# Side-chain replacements in a nanobody against ferrous iron transport protein A

The target was ferrous iron transport protein A from *Dubosiella newyorkensis*.

Target sequence: MPLSFCKVDVVYPIEKITGKDSMRTHLRNLGIVEGESIVIKNAIQKNLIVEIKGIRIALDATLAQRIMVGKEIQ

Starting nanobody, numbered sequentially along the chain: EVQLVESGGGLVQPGGSLTLSCAASGFTFSDAYMAWYRQAPGKKRELVAGIDDGGNTYYMDSVKGRFTISRDNAKNSVYLQMNSLRAEDTAVYYCAAVLFNGRPIHYWGQGTLVTVSS

All structures and effects on binding are a computational model's estimates, presumably reasonable but never measured.

## Y33T+R103D

Predicted binding by the Y33T+R103D candidate fell far behind that of the starting design. Binder Tyr33 in CDR1 had rested against target Ser4 and Phe5, while Arg103 in CDR3 had formed a salt bridge with target Asp9. The candidate could not be placed reliably. Lost aromatic packing and repulsion between aspartates were both plausible causes.

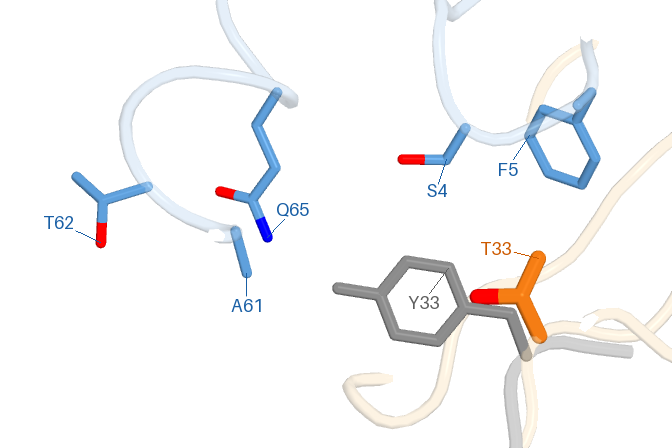
Y33T, with the old side chain in gray, the new in orange, and target Ser4, Phe5, Ala61, Thr62 and Gln65 in blue. In every panel, a dashed line is a polar contact in that particular model; a bond that most other predictions lack is treated as absent in the text.

## D52N

In the modelled complex, D52N was roughly affinity-neutral. Either side chain at this CDR2 position only grazed target Gln65, suggesting that the charge contributed little. Binder Asn56 gained a hydrogen bond to Gln65, but the starting sequence remained the working design.

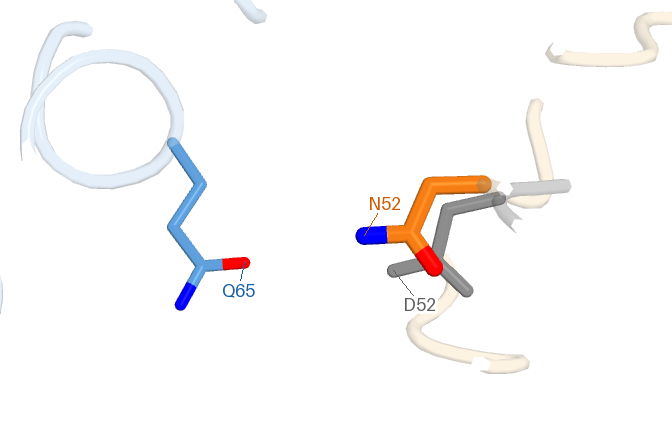
D52N beside target Gln65.

## F100L

Benchmarked against the working design, F100L ranked higher for predicted binding and was carried forward. In CDR3, Phe100 had contacted target Ala43, Lys46 and Leu48, with a main-chain hydrogen bond to Gln45. Leucine gave up Leu48, kept the rest and added a main-chain bond to Lys46. The smaller side chain may have let the two backbones pair more closely.

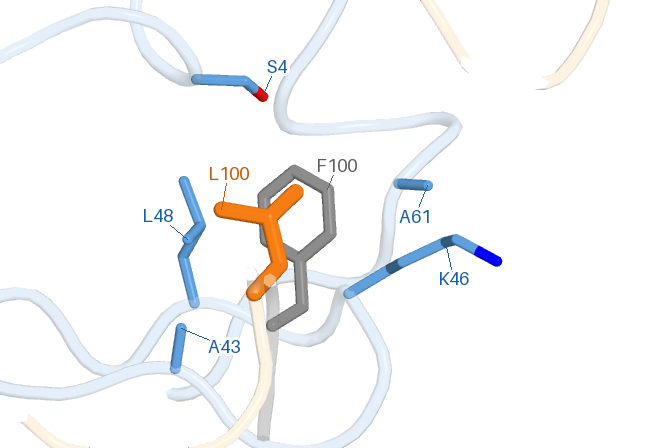
F100L among target Ala43, Lys46 and Leu48.

## D53N+Y58V

D53N+Y58V sent predicted binding sharply down relative to the working design, and no dependable complex emerged. In CDR2, Asp53 had formed a salt bridge with target Lys46, and Tyr58 had covered target Met1, Pro2 and Met68. The candidate removed both a complementary charge and a broad ring, so either loss could have been responsible.

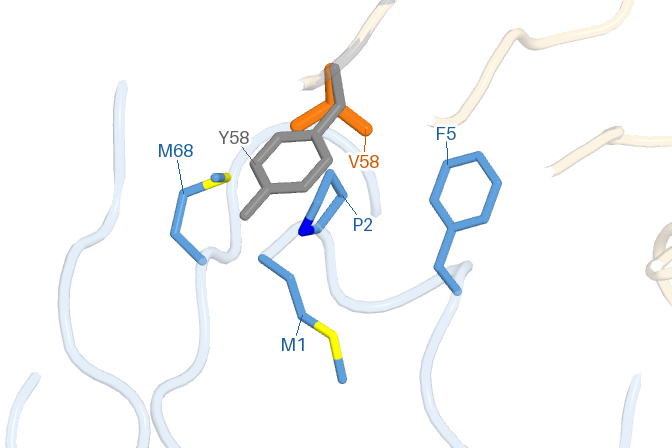
Y58V, overlaid on the earlier design's pose, near target Met1, Pro2, Phe5 and Met68.

## Y58R

Y58R was predicted to make the nanobody bind far worse. With the tyrosine gone, the binder found no convincing position on the target. A flexible, charged arginine was probably a poor match for the largely nonpolar patch of target Met1, Pro2 and Met68.

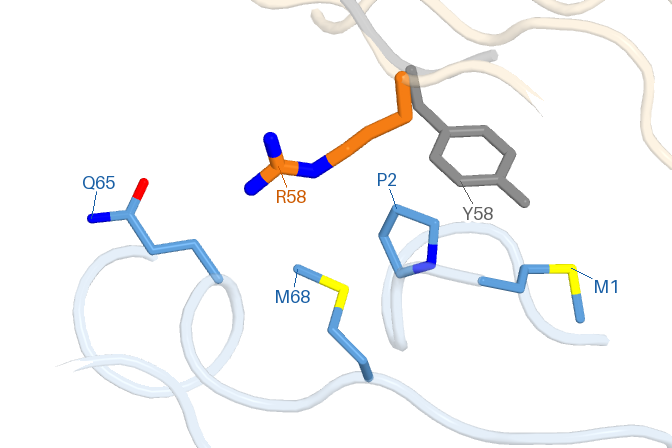
Y58R with target Met1, Pro2, Gln65 and Met68.

## Y33N+Y58H

Computed binding by the Y33N+Y58H candidate resembled that of the working design, and it was not retained. Binder Asn33 stayed against target Phe5 and formed a hydrogen bond to the Ser4 backbone. His58 kept target Pro2 but lost both methionines. A gain at one site may have offset a loss at the other, or both replacements may have been nearly neutral.

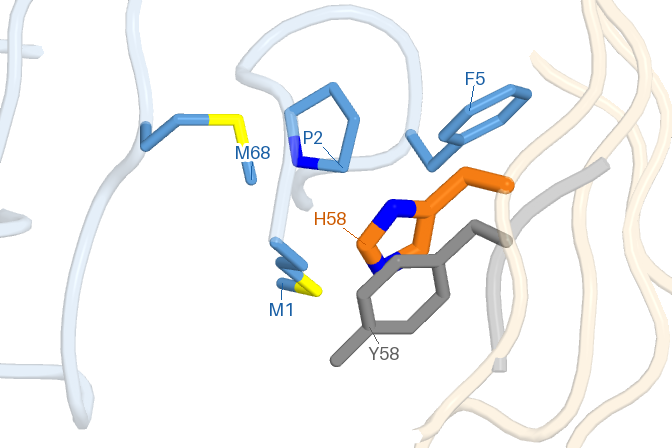
Y58H with target Met1, Pro2, Phe5 and Met68.

## I105T

I105T was an essentially affinity-neutral replacement in the prediction and was left behind. Ile105 in CDR3 had leaned on target Val8, whereas threonine made no persistent contact. Binder Leu100 lost its backbone bond to target Gln45, and binder His106 gained contact with target Lys7. The isoleucine's packing appeared dispensable.

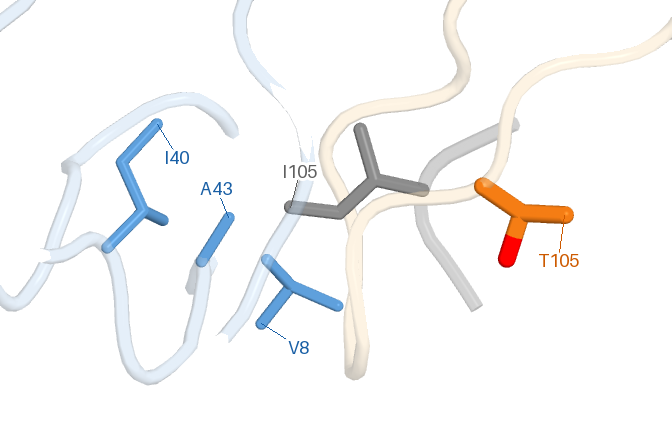
I105T near target Val8, Ile40 and Ala43.

## Y33N+V98I

Set against the working design, Y33N+V98I ranked higher for modelled binding, and both replacements were kept. Asn33 again traded tyrosine's packing against target Ser4 for a hydrogen bond to its backbone. In CDR3, Val98 had scarcely reached target Phe5, but the longer isoleucine packed against it. Elsewhere, binder Asp31, Asn56 and His106 gained packing, while Ala35 lost contact with target Phe5. A better fit around Ser4 and Phe5 was a reasonable explanation, although neither replacement was tested alone.

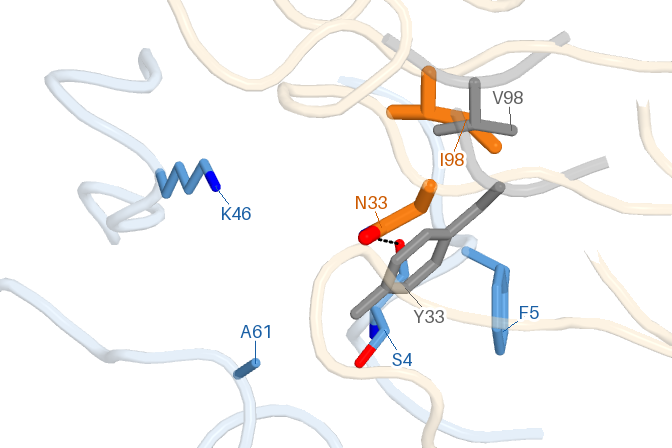
Y33N+V98I with target Ser4, Phe5, Lys46 and Ala61.

## P104I

With P104I, expected binding dropped far below that of the working design. Pro104 in CDR3 had nestled against target Val8, Asn42 and Ala43, and the isoleucine candidate had no trustworthy placement. Proline restricts backbone rotation, so it may have maintained a loop shape that another hydrophobic residue could not.

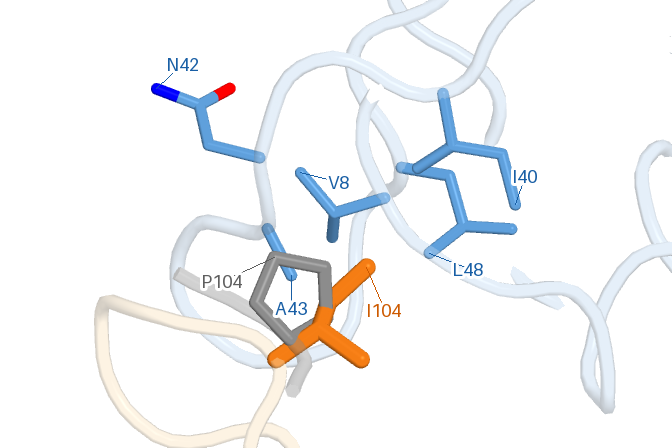
P104I among target Val8, Ile40, Asn42, Ala43 and Leu48.

## H106Y

H106Y made the nanobody bind worse in the prediction. Like histidine, tyrosine at this CDR3 position hydrogen-bonded to the backbone of target Phe5, but its packing shifted from Cys6 and Lys7 to Phe5 and Cys6. Hydrogen bonds from binder Tyr37 to target Phe5 and from binder Leu100 to target Lys46 disappeared, suggesting that the larger ring disturbed the wider fit.

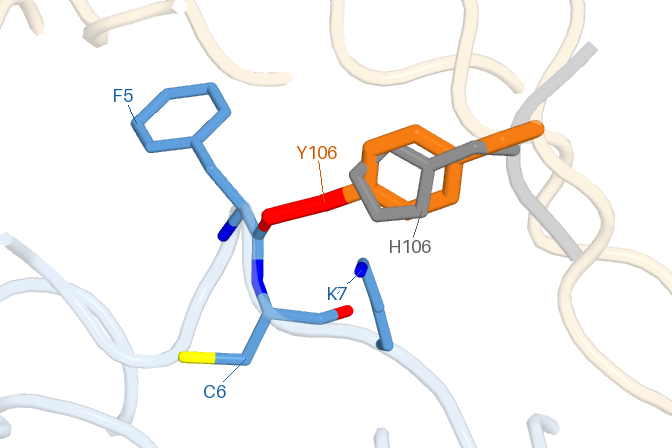
H106Y beside target Phe5, Cys6 and Lys7.

## L100F

Predicted binding by the L100F reversion trailed that of the working design by a wide margin. Binder Leu100 by now lay against target Lys46 and Leu48, with a main-chain bond to Lys46. Phenylalanine touched Ala43 and Leu48 but lacked that bond, and binder Asp31, Asn56 and Pro104 also lost packing. The ring again seemed to hinder backbone pairing.

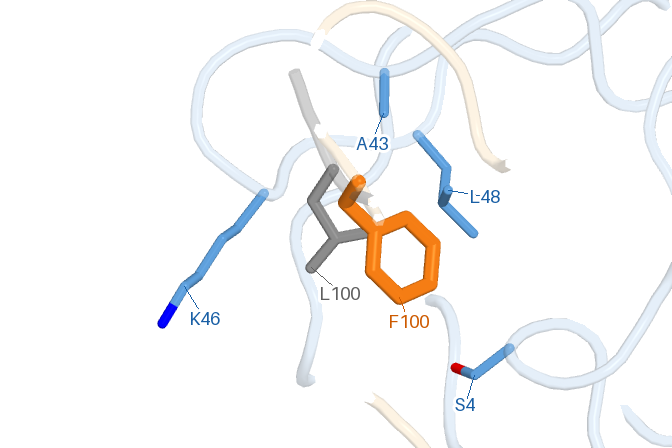
L100F with target Ser4, Ala43, Lys46 and Leu48.

## L100D+R103V

L100D+R103V was computed to be strongly affinity-reducing, and the complex was left undefined. Aspartate put a charge where binder Leu100 had met the nonpolar target Leu48, while valine could not reproduce the salt bridge from binder Arg103 to target Asp9. Either change might have accounted for the result.

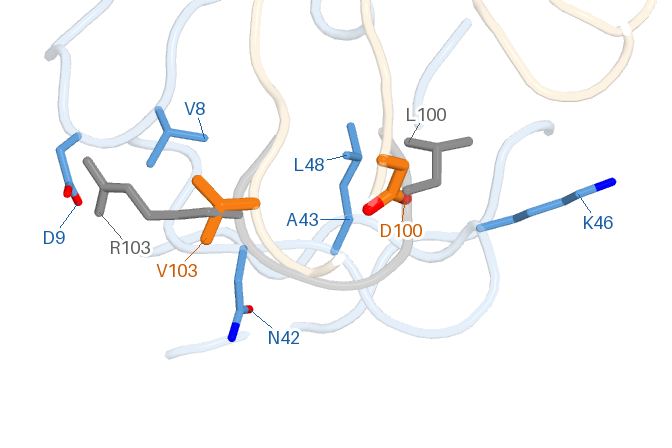
L100D+R103V with target Val8, Asp9, Lys46 and Leu48.

## L100F+N101D

Compared with the working design, L100F+N101D ranked far lower for predicted binding and gave no reliable arrangement. Asn101 in CDR3 had only brushed target Ala43, Ile44 and Gln45. Since phenylalanine at binder position 100 was already costly alone, this candidate revealed little about the added aspartate.

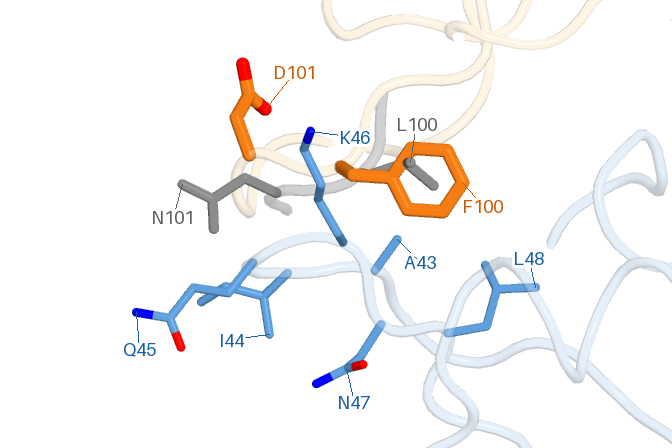
L100F+N101D along the target segment from Ala43 to Leu48.

## Y58H+L100F

Y58H+L100F brought modelled binding steeply down from that of the working design. Binder His58 held target Met1 and Pro2 but not Met68, and binder Phe100 lost both packing and backbone bonding with target Lys46. Given its effect alone, the phenylalanine could have explained the decline.

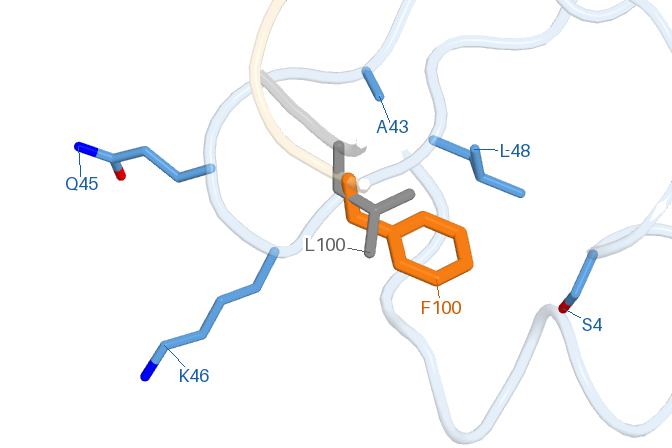
L100F near target Ser4, Ala43, Gln45, Lys46 and Leu48.

## I51T+G102R

I51T+G102R was expected to make the nanobody bind far worse. Position 51 in CDR2 remained at the fringe of target Phe5. In CDR3, Gly102 had shared a main-chain hydrogen bond with target Ala43, whereas arginine held no lasting contact. Binder Asp31 also lost its salt bridge to target Lys46. Glycine may have permitted a backbone conformation unfavorable to arginine, though the two replacements were not separated.

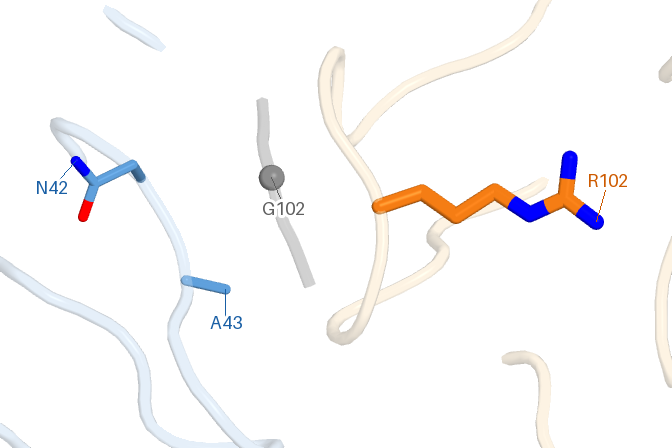
G102R beside target Asn42 and Ala43.

## N101D

Computed binding by the N101D candidate lagged far behind that of the working design. Aspartate skimmed target Ala43, Ile44 and Gln45 just as asparagine had, so local contacts did not explain the loss. Farther away, binder Asn33 lost its bond to target Ser4 and binder Tyr58 left target Met68, while framework Lys44 gained a salt bridge to target Glu72. The whole binder may have shifted.

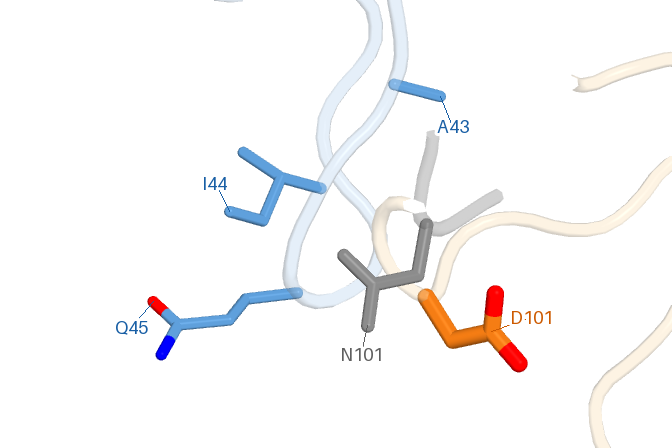
N101D beside target Ala43, Ile44 and Gln45.

## D52N+L100F

In the predicted complex, D52N+L100F was a strongly affinity-reducing combination. Binder Asn52 lost the marginal contacts of the aspartate. Phe100 spread over target Ser4, Ala43, Lys46 and Leu48, yet again lacked the main-chain bond to Lys46. Broader packing apparently did not compensate.

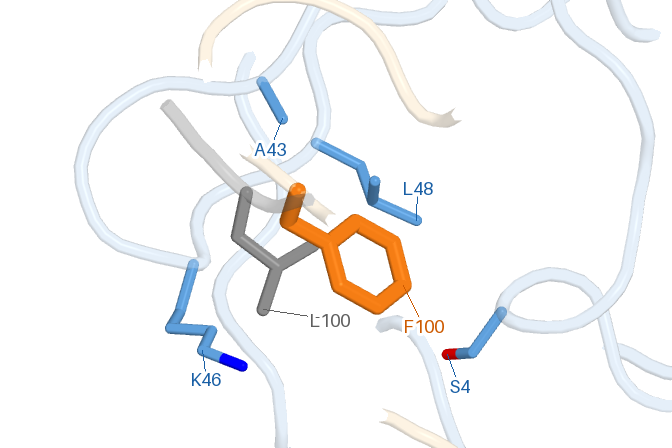
L100F among target Ser4, Ala43, Lys46 and Leu48.

## G54E+N101Y

Benchmarked against the working design, G54E+N101Y ranked far higher for predicted binding, and both replacements were carried forward. Gly54 in CDR2 had made no stable contact, but glutamate reached a target helix, lying against Ala61 and hydrogen-bonding to Thr62. Binder Tyr101 only grazed target Ala43 and Ile44. Binder Ile105 regained target Val8, while His106 lost target Cys6. The new helix contacts offered the most visible explanation, but the credit could not be divided.

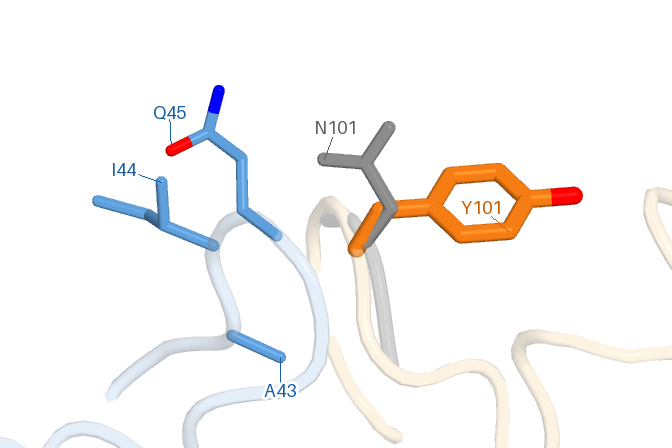
N101Y beside target Ala43, Ile44 and Gln45.

## Y58L

Y58L took predicted binding far below that of the working design and left no credible bound orientation. Although hydrophobic, leucine apparently could not stand in for tyrosine over target Met1, Pro2 and Met68. Among the substitutes tried here, only histidine had preserved a defined complex, suggesting that a flat ring mattered more than hydrophobicity alone.

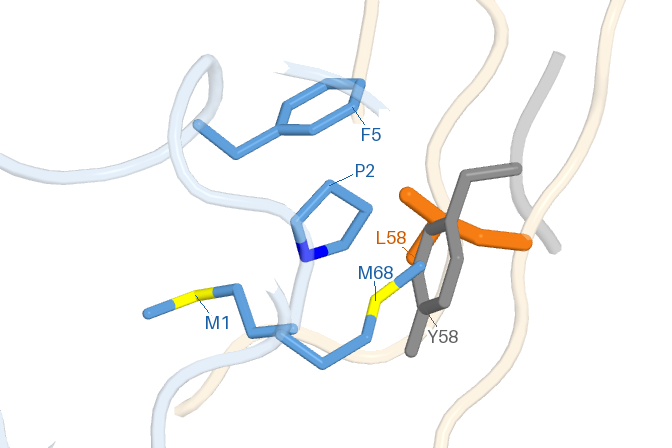
Y58L with target Met1, Pro2, Phe5 and Met68.

## Y33N+G54E+V98I+F100L+N101Y

The best design overall combined these five replacements. It ranked far above the starting nanobody for predicted binding, and its interface was modelled with confidence.

Final sequence: EVQLVESGGGLVQPGGSLTLSCAASGFTFSDANMAWYRQAPGKKRELVAGIDDEGNTYYMDSVKGRFTISRDNAKNSVYLQMNSLRAEDTAVYYCAAILLYGRPIHYWGQGTLVTVSS

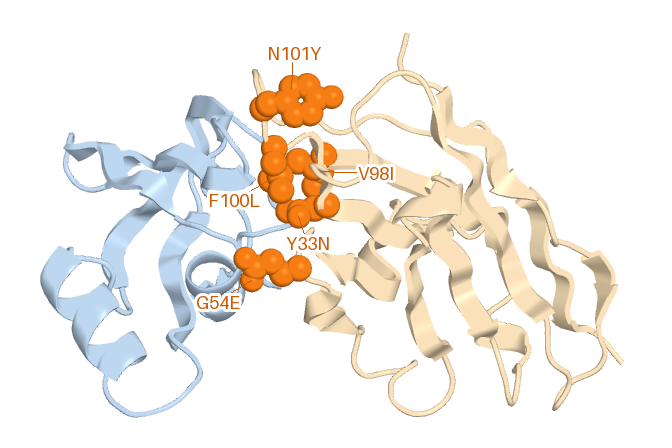
The final complex, with the target in pale blue, the binder in pale orange and side chains that differ from the start as orange spheres.

## What the predictions favored

The predictions favored a close fit around the target's N-terminal loop. Binder Leu47, Ile98 and Asn33 surrounded target Phe5, with the small polar Asn33 also bonding to the Ser4 backbone. An aromatic ring at binder position 58 suited target Met1, Pro2 and Met68, and histidine fitted position 106 better than tyrosine.

In CDR3, they favored Leu100 and Gly102, which paired with the backbone of target Lys46 and Ala43, together with the rigid Pro104. Binder Asp31 and Arg103 supplied charges complementary to target Lys46 and Asp9. Glu54, reaching target Ala61 and Thr62, was favored in combination with Tyr101, while binder positions 52 and 105 tolerated the polar substitutes tried.

The choices to avoid on the binder were nonaromatic residues at 58, phenylalanine at 100, aspartate at 101 and isoleucine at 104. Aspartate at 100 and replacements of Asp53, Gly102 or Arg103 were also disfavored, although they were seen only in paired replacements.